The target is the POTRA domain of bovine sorting and assembly machinery component 50 homolog.

Target sequence: VVVQHVHFDGLGRTKDDIIMYEIRDVFKAKNLIEVMRKSHEAREKLLRLGIFRQVDVLIDTCQGDDALPNGLDVTFEVTEL

Starting nanobody, numbered sequentially like the target: QVQLQESGGGLVQAGGSLRLSCAASGRSISDFTNGWFRQAPGKEREFVAAIDWRDGSTNYADSVKGRFTISRDNAKNTVYLQMNSLKPEDTAVYYCAALGYEGKYTLKRYWGQGTQVTVSS

A model of the two together, with the target as the first chain:
């Protein structure tokens, strides 16, 4: 299992390296259980930033031209304060 | 976008050494957490090593700790993997990877095309 993409849905215009830092451990996951656990931990870290009212996590197989057979995508759906 | 091209793979005897290079173009490697993955025949692609873009800290798979060293040269826009004390189980296609933003709200792992490393006993 390889996490290939992490998407944020619901963000405003600003890119922020701090967001990348908070979720980068998701990319270290070696299996589905770890993807789930690390994604939950990332959700909690994002909420602790204090800039989101809500953060939801979706995990799906990676699609598209660069998809690996064992590739996963993680989406963080956020509502900003 | 970033384009990644690996080189330095080849055939080496067990106990030997190789240095892989990953030349980046289009964007600076300093914008990414850079890493190496490998894929042996019939197996899933697996993590080998990474170097963090912010603090330069390194991380290694347990199977390569003490034998492999990741490094980078920002001036040459190139990431390296020094592989020492090679074993037959290190045989794989090695892929350079760059983890960074694509557009505004996607973090993506960009991949090179891979270089074959074969370790004979």
């Amino acid at each position: 299992v390889v996490v290939q993409h992490v998407h944020f849905d619901g963000l405003g215009r600003t890119k922020d390296d701090i967001i990348m830092y908070e979720i980068r451990d998701v990319f270290k996951a070696k299996n589905l259980i770890e993807v789930m656990r690390k994604s939950h931990e990332a959700r909690e870290k994002l909420l602790r930033l204090g800039i989101f009212r809500q953060v939801d996590v979706l995990i799906d197989t990676c699609q598209g031209d660069d998809a690996l057979p064992n590739g996963l995508d993680v989406t963080f759906e956020v509502t900003e304060l | 976008q970033v384009q990644l091209q690996e080189s330095g793979g080849g055939l080496v005897q067990a106990g030997g050494s190789l240095r892989l290079s990953c030349a980046a173009s289009g964007r600076s490697i300093s914008d990414f957490t850079n890493g190496w993955f490998r894929q042996a025949p019939g197996k899933e692609r697996e993590f080998v090593a990474a170097i963090d873009w912010r603090d330069g800290s390194t991380n290694y798979a347990d199977s390569v700790k003490g034998r492999f060293t990741i490094s980078r040269d920002n001036a040459k826009n190139t990431v390296y993997l020094q592989m020492n004390s090679l074993k037959p189980e290190d045989t794989a296609v090695y892929y350079c990877a760059a983890l960074g933003y694509e557009g505004k709200y996607t973090l993506k792992r960009y991949w090179g095309q891979g270089t074959q490393v074969t370790v004979s006993s």

All structures and binding changes here are computed predictions, not measurements.

## Candidate 1

Judge the L107F variant: does predicted binding drop? No, it climbs, and the mutation is kept. In the binder's CDR3, leucine pairs backbones with target V6 and rests against M20, I23 and F27. Phenylalanine keeps these contacts and adds F8 and I19, probably filling the hydrophobic patch better, although binder Y101 loses some contacts.

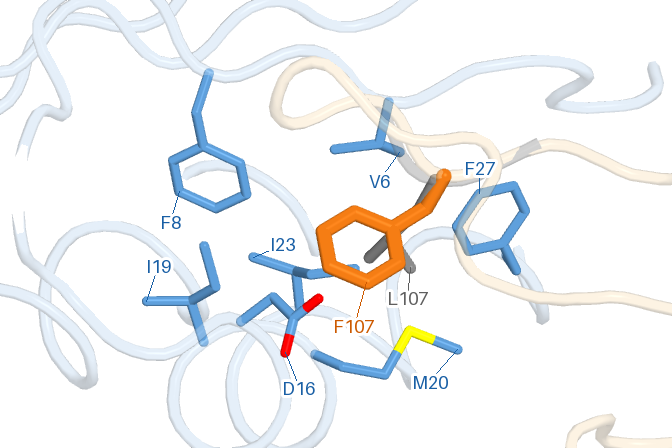
L107F beside target V6, F8, I19, M20, I23 and F27, with the old side chain gray, the new one orange and target residues blue. Only one of the repeated predictions is pictured each time, with dashes for its possible hydrogen bonds; only those that persist from model to model count as bonds in the text.

## Candidate 2

Verdict on Y101R+K108H? Highly detrimental in the prediction, with no reliable binding arrangement. In CDR3, Y101 lies against target D16, while K108 touches target H5 and forms a salt bridge with D66. Histidine probably weakens that bridge, but neither mutation can be blamed alone.

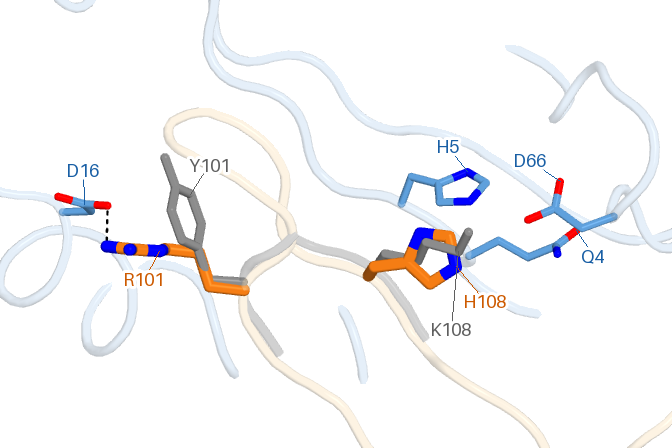
Y101R+K108H near target H5, D16 and D66.

## Candidate 3

Briefly: D52W+W53F+Y105F and predicted binding? They impair it severely, leaving the complex uncertain. In CDR2, D52 forms a salt bridge with target R24 and W53 touches M20; in CDR3, Y105 contacts target F8 and L11. Trading the acid for bulky tryptophan is a plausible but unisolated cause.

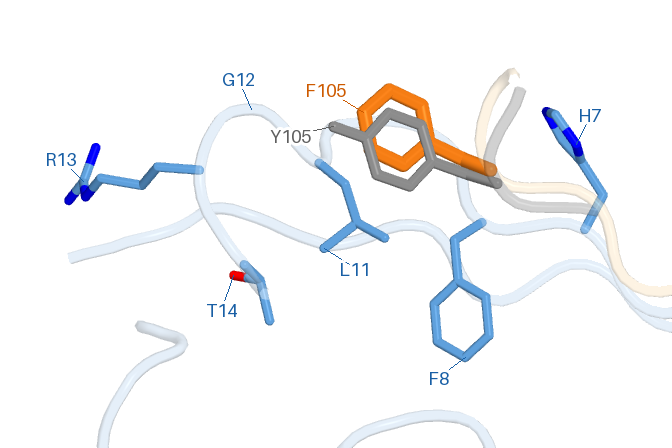
Y105F near target F8, L11 and G12.

## Candidate 4

Judge R109D: does predicted binding fall? Yes, steeply, and no dependable pose emerges. CDR3's R109 pairs backbones with target Q4, hydrogen-bonds to the V3 and F27 backbones and leans on F27. Aspartate is short and cannot donate those side-chain bonds, which may explain the loss.

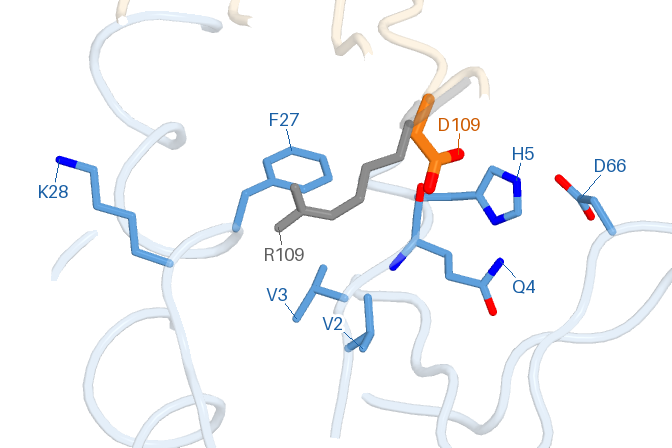
R109D overlaid on the earlier pose, near target V3, Q4 and F27.

## Candidate 5

What is the verdict on K108R+R109Q? Detrimental, by prediction. R108 preserves the salt bridge to target D66. Q109 still contacts target Q4 and F27 but lacks arginine's bonds to the V3 and F27 backbones. The binder gains contacts with target K28 and D17 and loses those with L68 and N70. Each mutation's share is unclear.

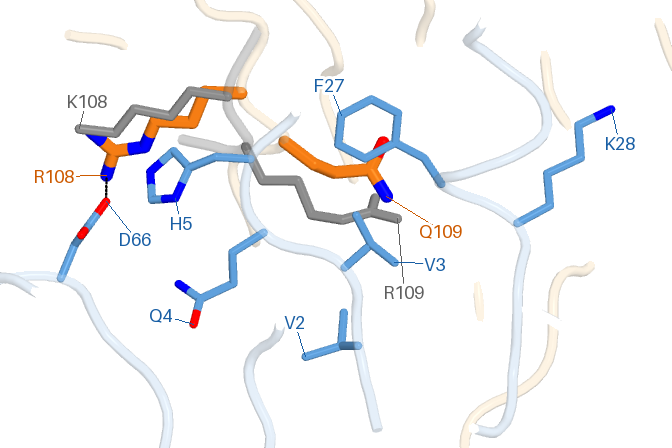
K108R+R109Q near target V3, Q4, F27 and D66.

## Candidate 6

In brief, what does R109L do to predicted binding? It impairs it greatly, and the binder cannot be placed with confidence. Leucine could cover target F27 but offers nothing to the backbone groups that arginine bonds with, suggesting that hydrophobic contact alone is insufficient here.

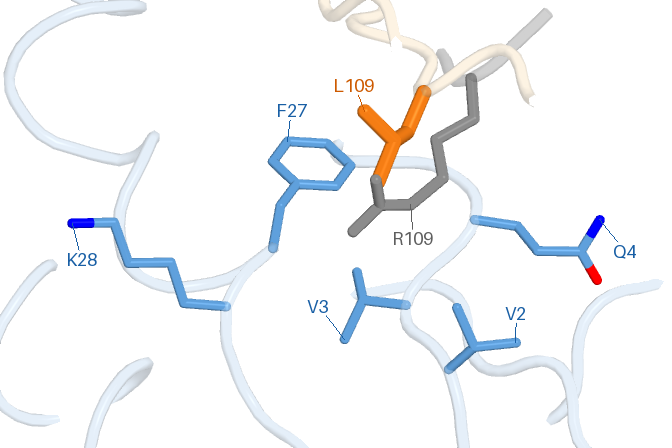
R109L near target V3, Q4 and F27.

## Candidate 7

Does Y105L lower predicted binding? Yes, it drops. Like tyrosine, leucine pairs backbones with target F8 and touches L11. It even adds packing against F8, and binder T106 gains contact with target H5, so the contacts do not explain the decline.

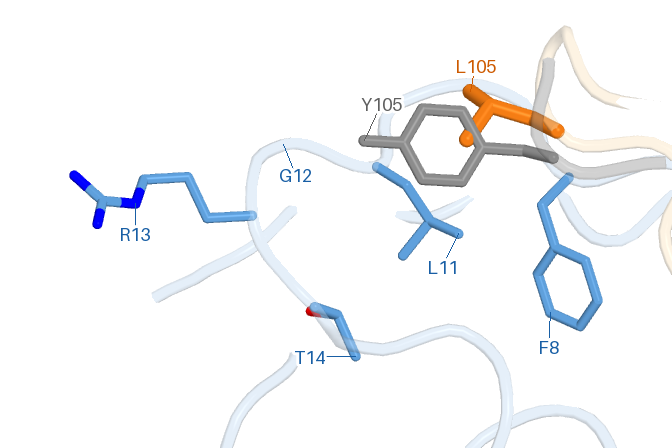
Y105L near target F8, L11 and G12.

## Candidate 8

Verdict on W53R+R109Q? Predicted to be beneficial, and both join L107F in the best design so far. R53 retains tryptophan's contact with target M20 and adds a salt bridge to D16. Q109 loses the bond to target V3 but keeps those to Q4 and F27. Framework contacts shift from target L68 and N70 to K28, K30 and N31. Since R109Q also appears in a weaker variant, the new bridge is a tempting explanation, though it is not tested alone.

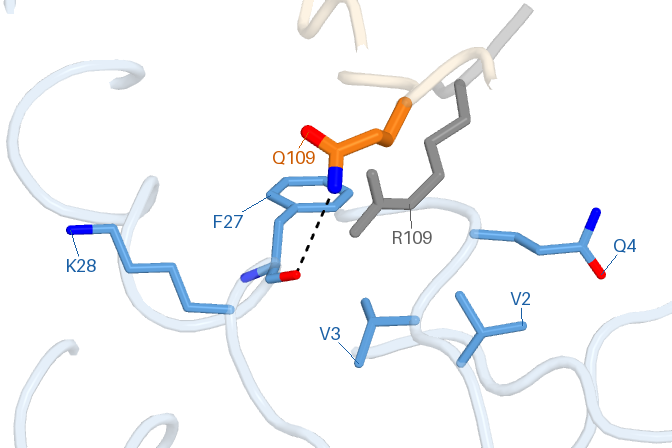
R109Q near target V3, Q4, F27 and K28.

## Candidate 9

Briefly: R53A+F107H and predicted binding? They impair it badly, with no trustworthy complex. Alanine gives up the bridge to target D16, and histidine brings polarity to the greasy patch around target F8, I19, M20, I23 and F27. Either could be costly.

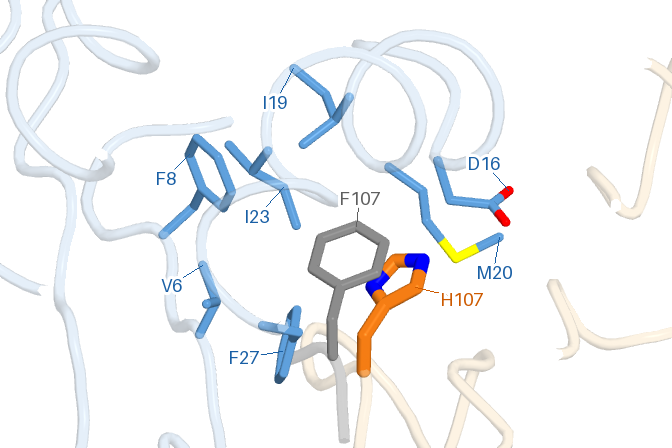
F107H overlaid on the earlier pose, near target F8, I19, M20, I23 and F27.

## Candidate 10

Judge Y105S: does predicted binding drop? No, it rises, and serine is carried forward. Tyrosine's contact with target L11 and its bond to the G12 backbone go, while packing and backbone pairing with F8 remain. A large side chain seems unnecessary, but the contacts do not show why serine helps when leucine did not.

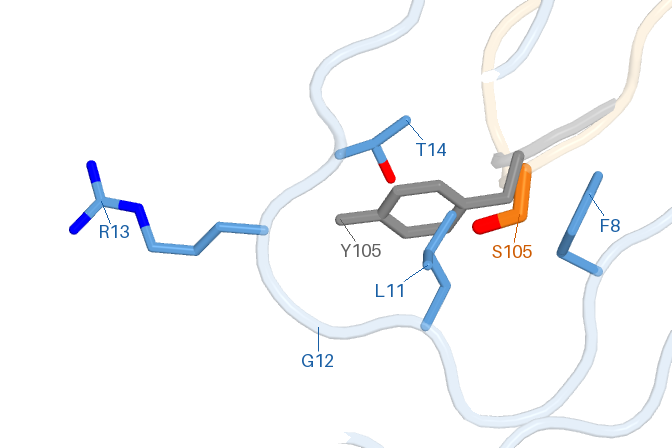
Y105S near target F8, L11 and G12.

## Candidate 11

And the verdict on Q109E? Strongly detrimental in the prediction, with no settled pose. Glutamate is nearly glutamine's shape but is charged and cannot donate a side-chain hydrogen bond to the target's F27 backbone. Together with aspartate and leucine, this suggests that the position needs a donor.

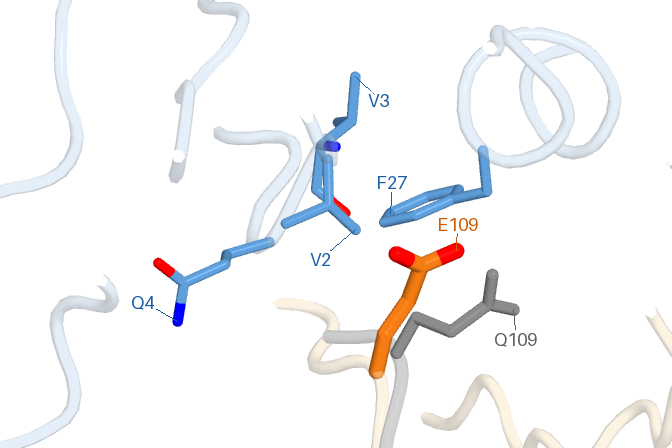
Q109E overlaid on the earlier pose, near target V3, Q4 and F27.

## Candidate 12

In short, how does D52R+K108Y affect predicted binding? It impairs it sharply, and the placement becomes unreliable. Binder D52 touches target Y21 and pairs with R24, which arginine would probably repel. Tyrosine also removes K108's bridge to target D66, so the effects cannot be separated.

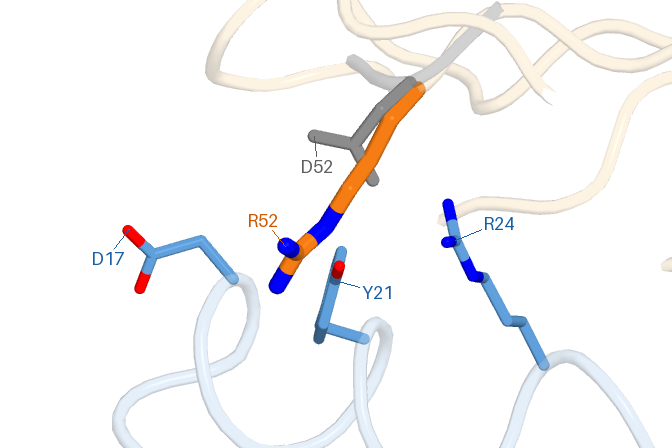
D52R overlaid on the earlier pose, near target D17, Y21 and R24.

## Candidate 13

Judge T33I+L99Y+G100L: does predicted binding fall? Yes, a long way, with no convincing complex. T33 in CDR1 and G100 in CDR3 only graze target M20, while L99 sits against M20, R24 and F27. Enlarging all three may crowd the target's helix.

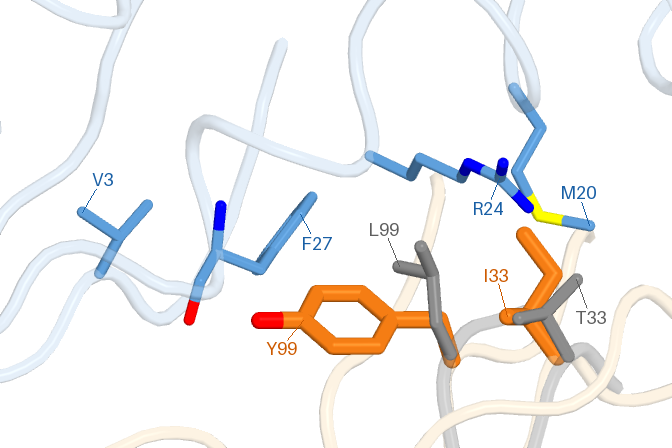
T33I and L99Y overlaid on the earlier pose, near target M20, R24 and F27.

## Candidate 14

Verdict on T33D+R54N+K108S? Beneficial in the prediction, and all three are kept. D33 packs against target M20 and gives R24 a second salt bridge. CDR2's R54 brushes target D17, I18 and Y21, whereas N54 brushes only D17, which binder R53 now bridges. S108 gives up the bridge to target D66 and makes only faint contacts. The new charge pairs may outweigh that loss, but no single mutation earns the credit.

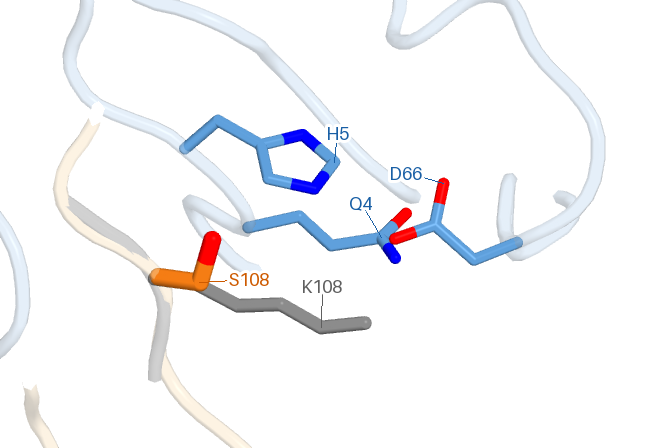
K108S near target Q4, H5 and D66.

## Candidate 15

Briefly: N54W and predicted binding? It impairs it. Tryptophan presses against target D17, which asparagine only skims, but binder R53 loses its bridge to D17 and binder D33 its contact with target M20. The ring seems to displace more useful interactions.

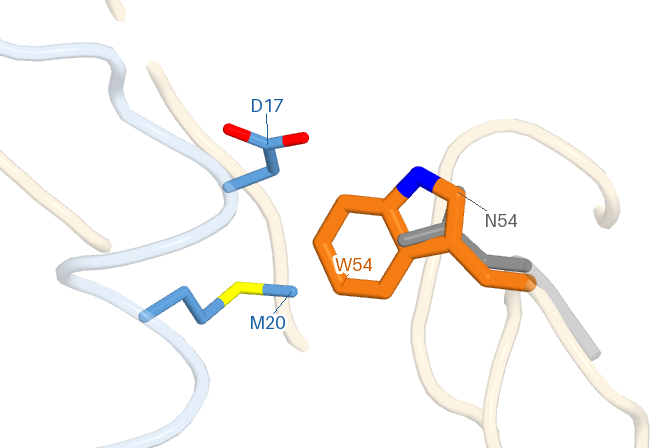
N54W near target D17 and M20.

## Candidate 16

Judge D52N+R53T+L99I: does predicted binding drop? Yes, it declines. N52 replaces the salt bridge to target R24 with a hydrogen bond and packing. T53 has no stable contact, forfeiting target D16, D17 and M20. I99 keeps target M20 and F27 but loses R24. The missing charge pairs are a likely cause, though the mutations are not separated.

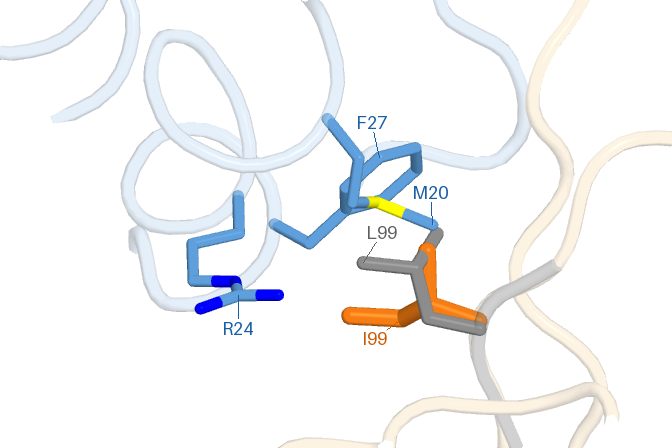
L99I near target M20, R24 and F27.

## What this target wants

The best design overall carries T33D+W53R+R54N+Y105S+L107F+K108S+R109Q. Its modelled interface is confident, and its predicted binding is far better than the starting design's.

Final sequence: QVQLQESGGGLVQAGGSLRLSCAASGRSISDFDNGWFRQAPGKEREFVAAIDRNDGSTNYADSVKGRFTISRDNAKNTVYLQMNSLKPEDTAVYYCAALGYEGKSTFSQYWGQGTQVTVSS

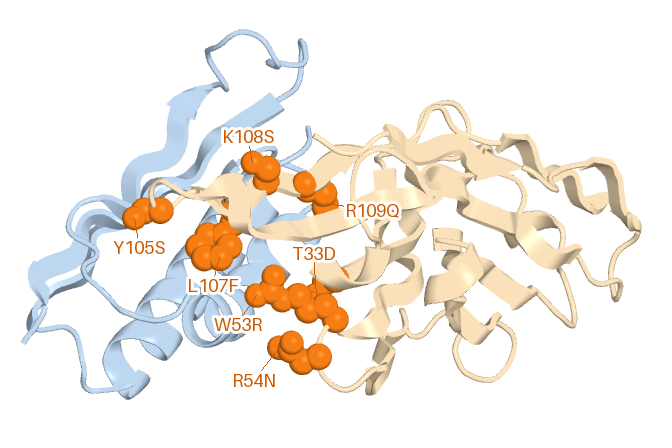
The final complex, with the target pale blue, the binder pale orange and side chains that differ from the start as orange spheres.

The predictions favor a CDR3 whose positions 105, 107 and 109 pair backbones with target F8, V6 and Q4. Phenylalanine at 107 fills the hydrophobic patch, with binder L99 alongside on target M20 and F27. Position 109 suits a long hydrogen-bond donor, glutamine or arginine, while serine serves at 105 and is tolerated at 108.

Along the target's helix, they favor complementary charges: binder D33 and D52 facing target R24, and binder R53 facing target D16 and D17. They disfavor acids or leucine at binder position 109, leucine at 105 and tryptophan at 54. Combined mutations also caution, less certainly, against removing the acid at 52, making 107 polar or adding bulk at 33, 99 and 100.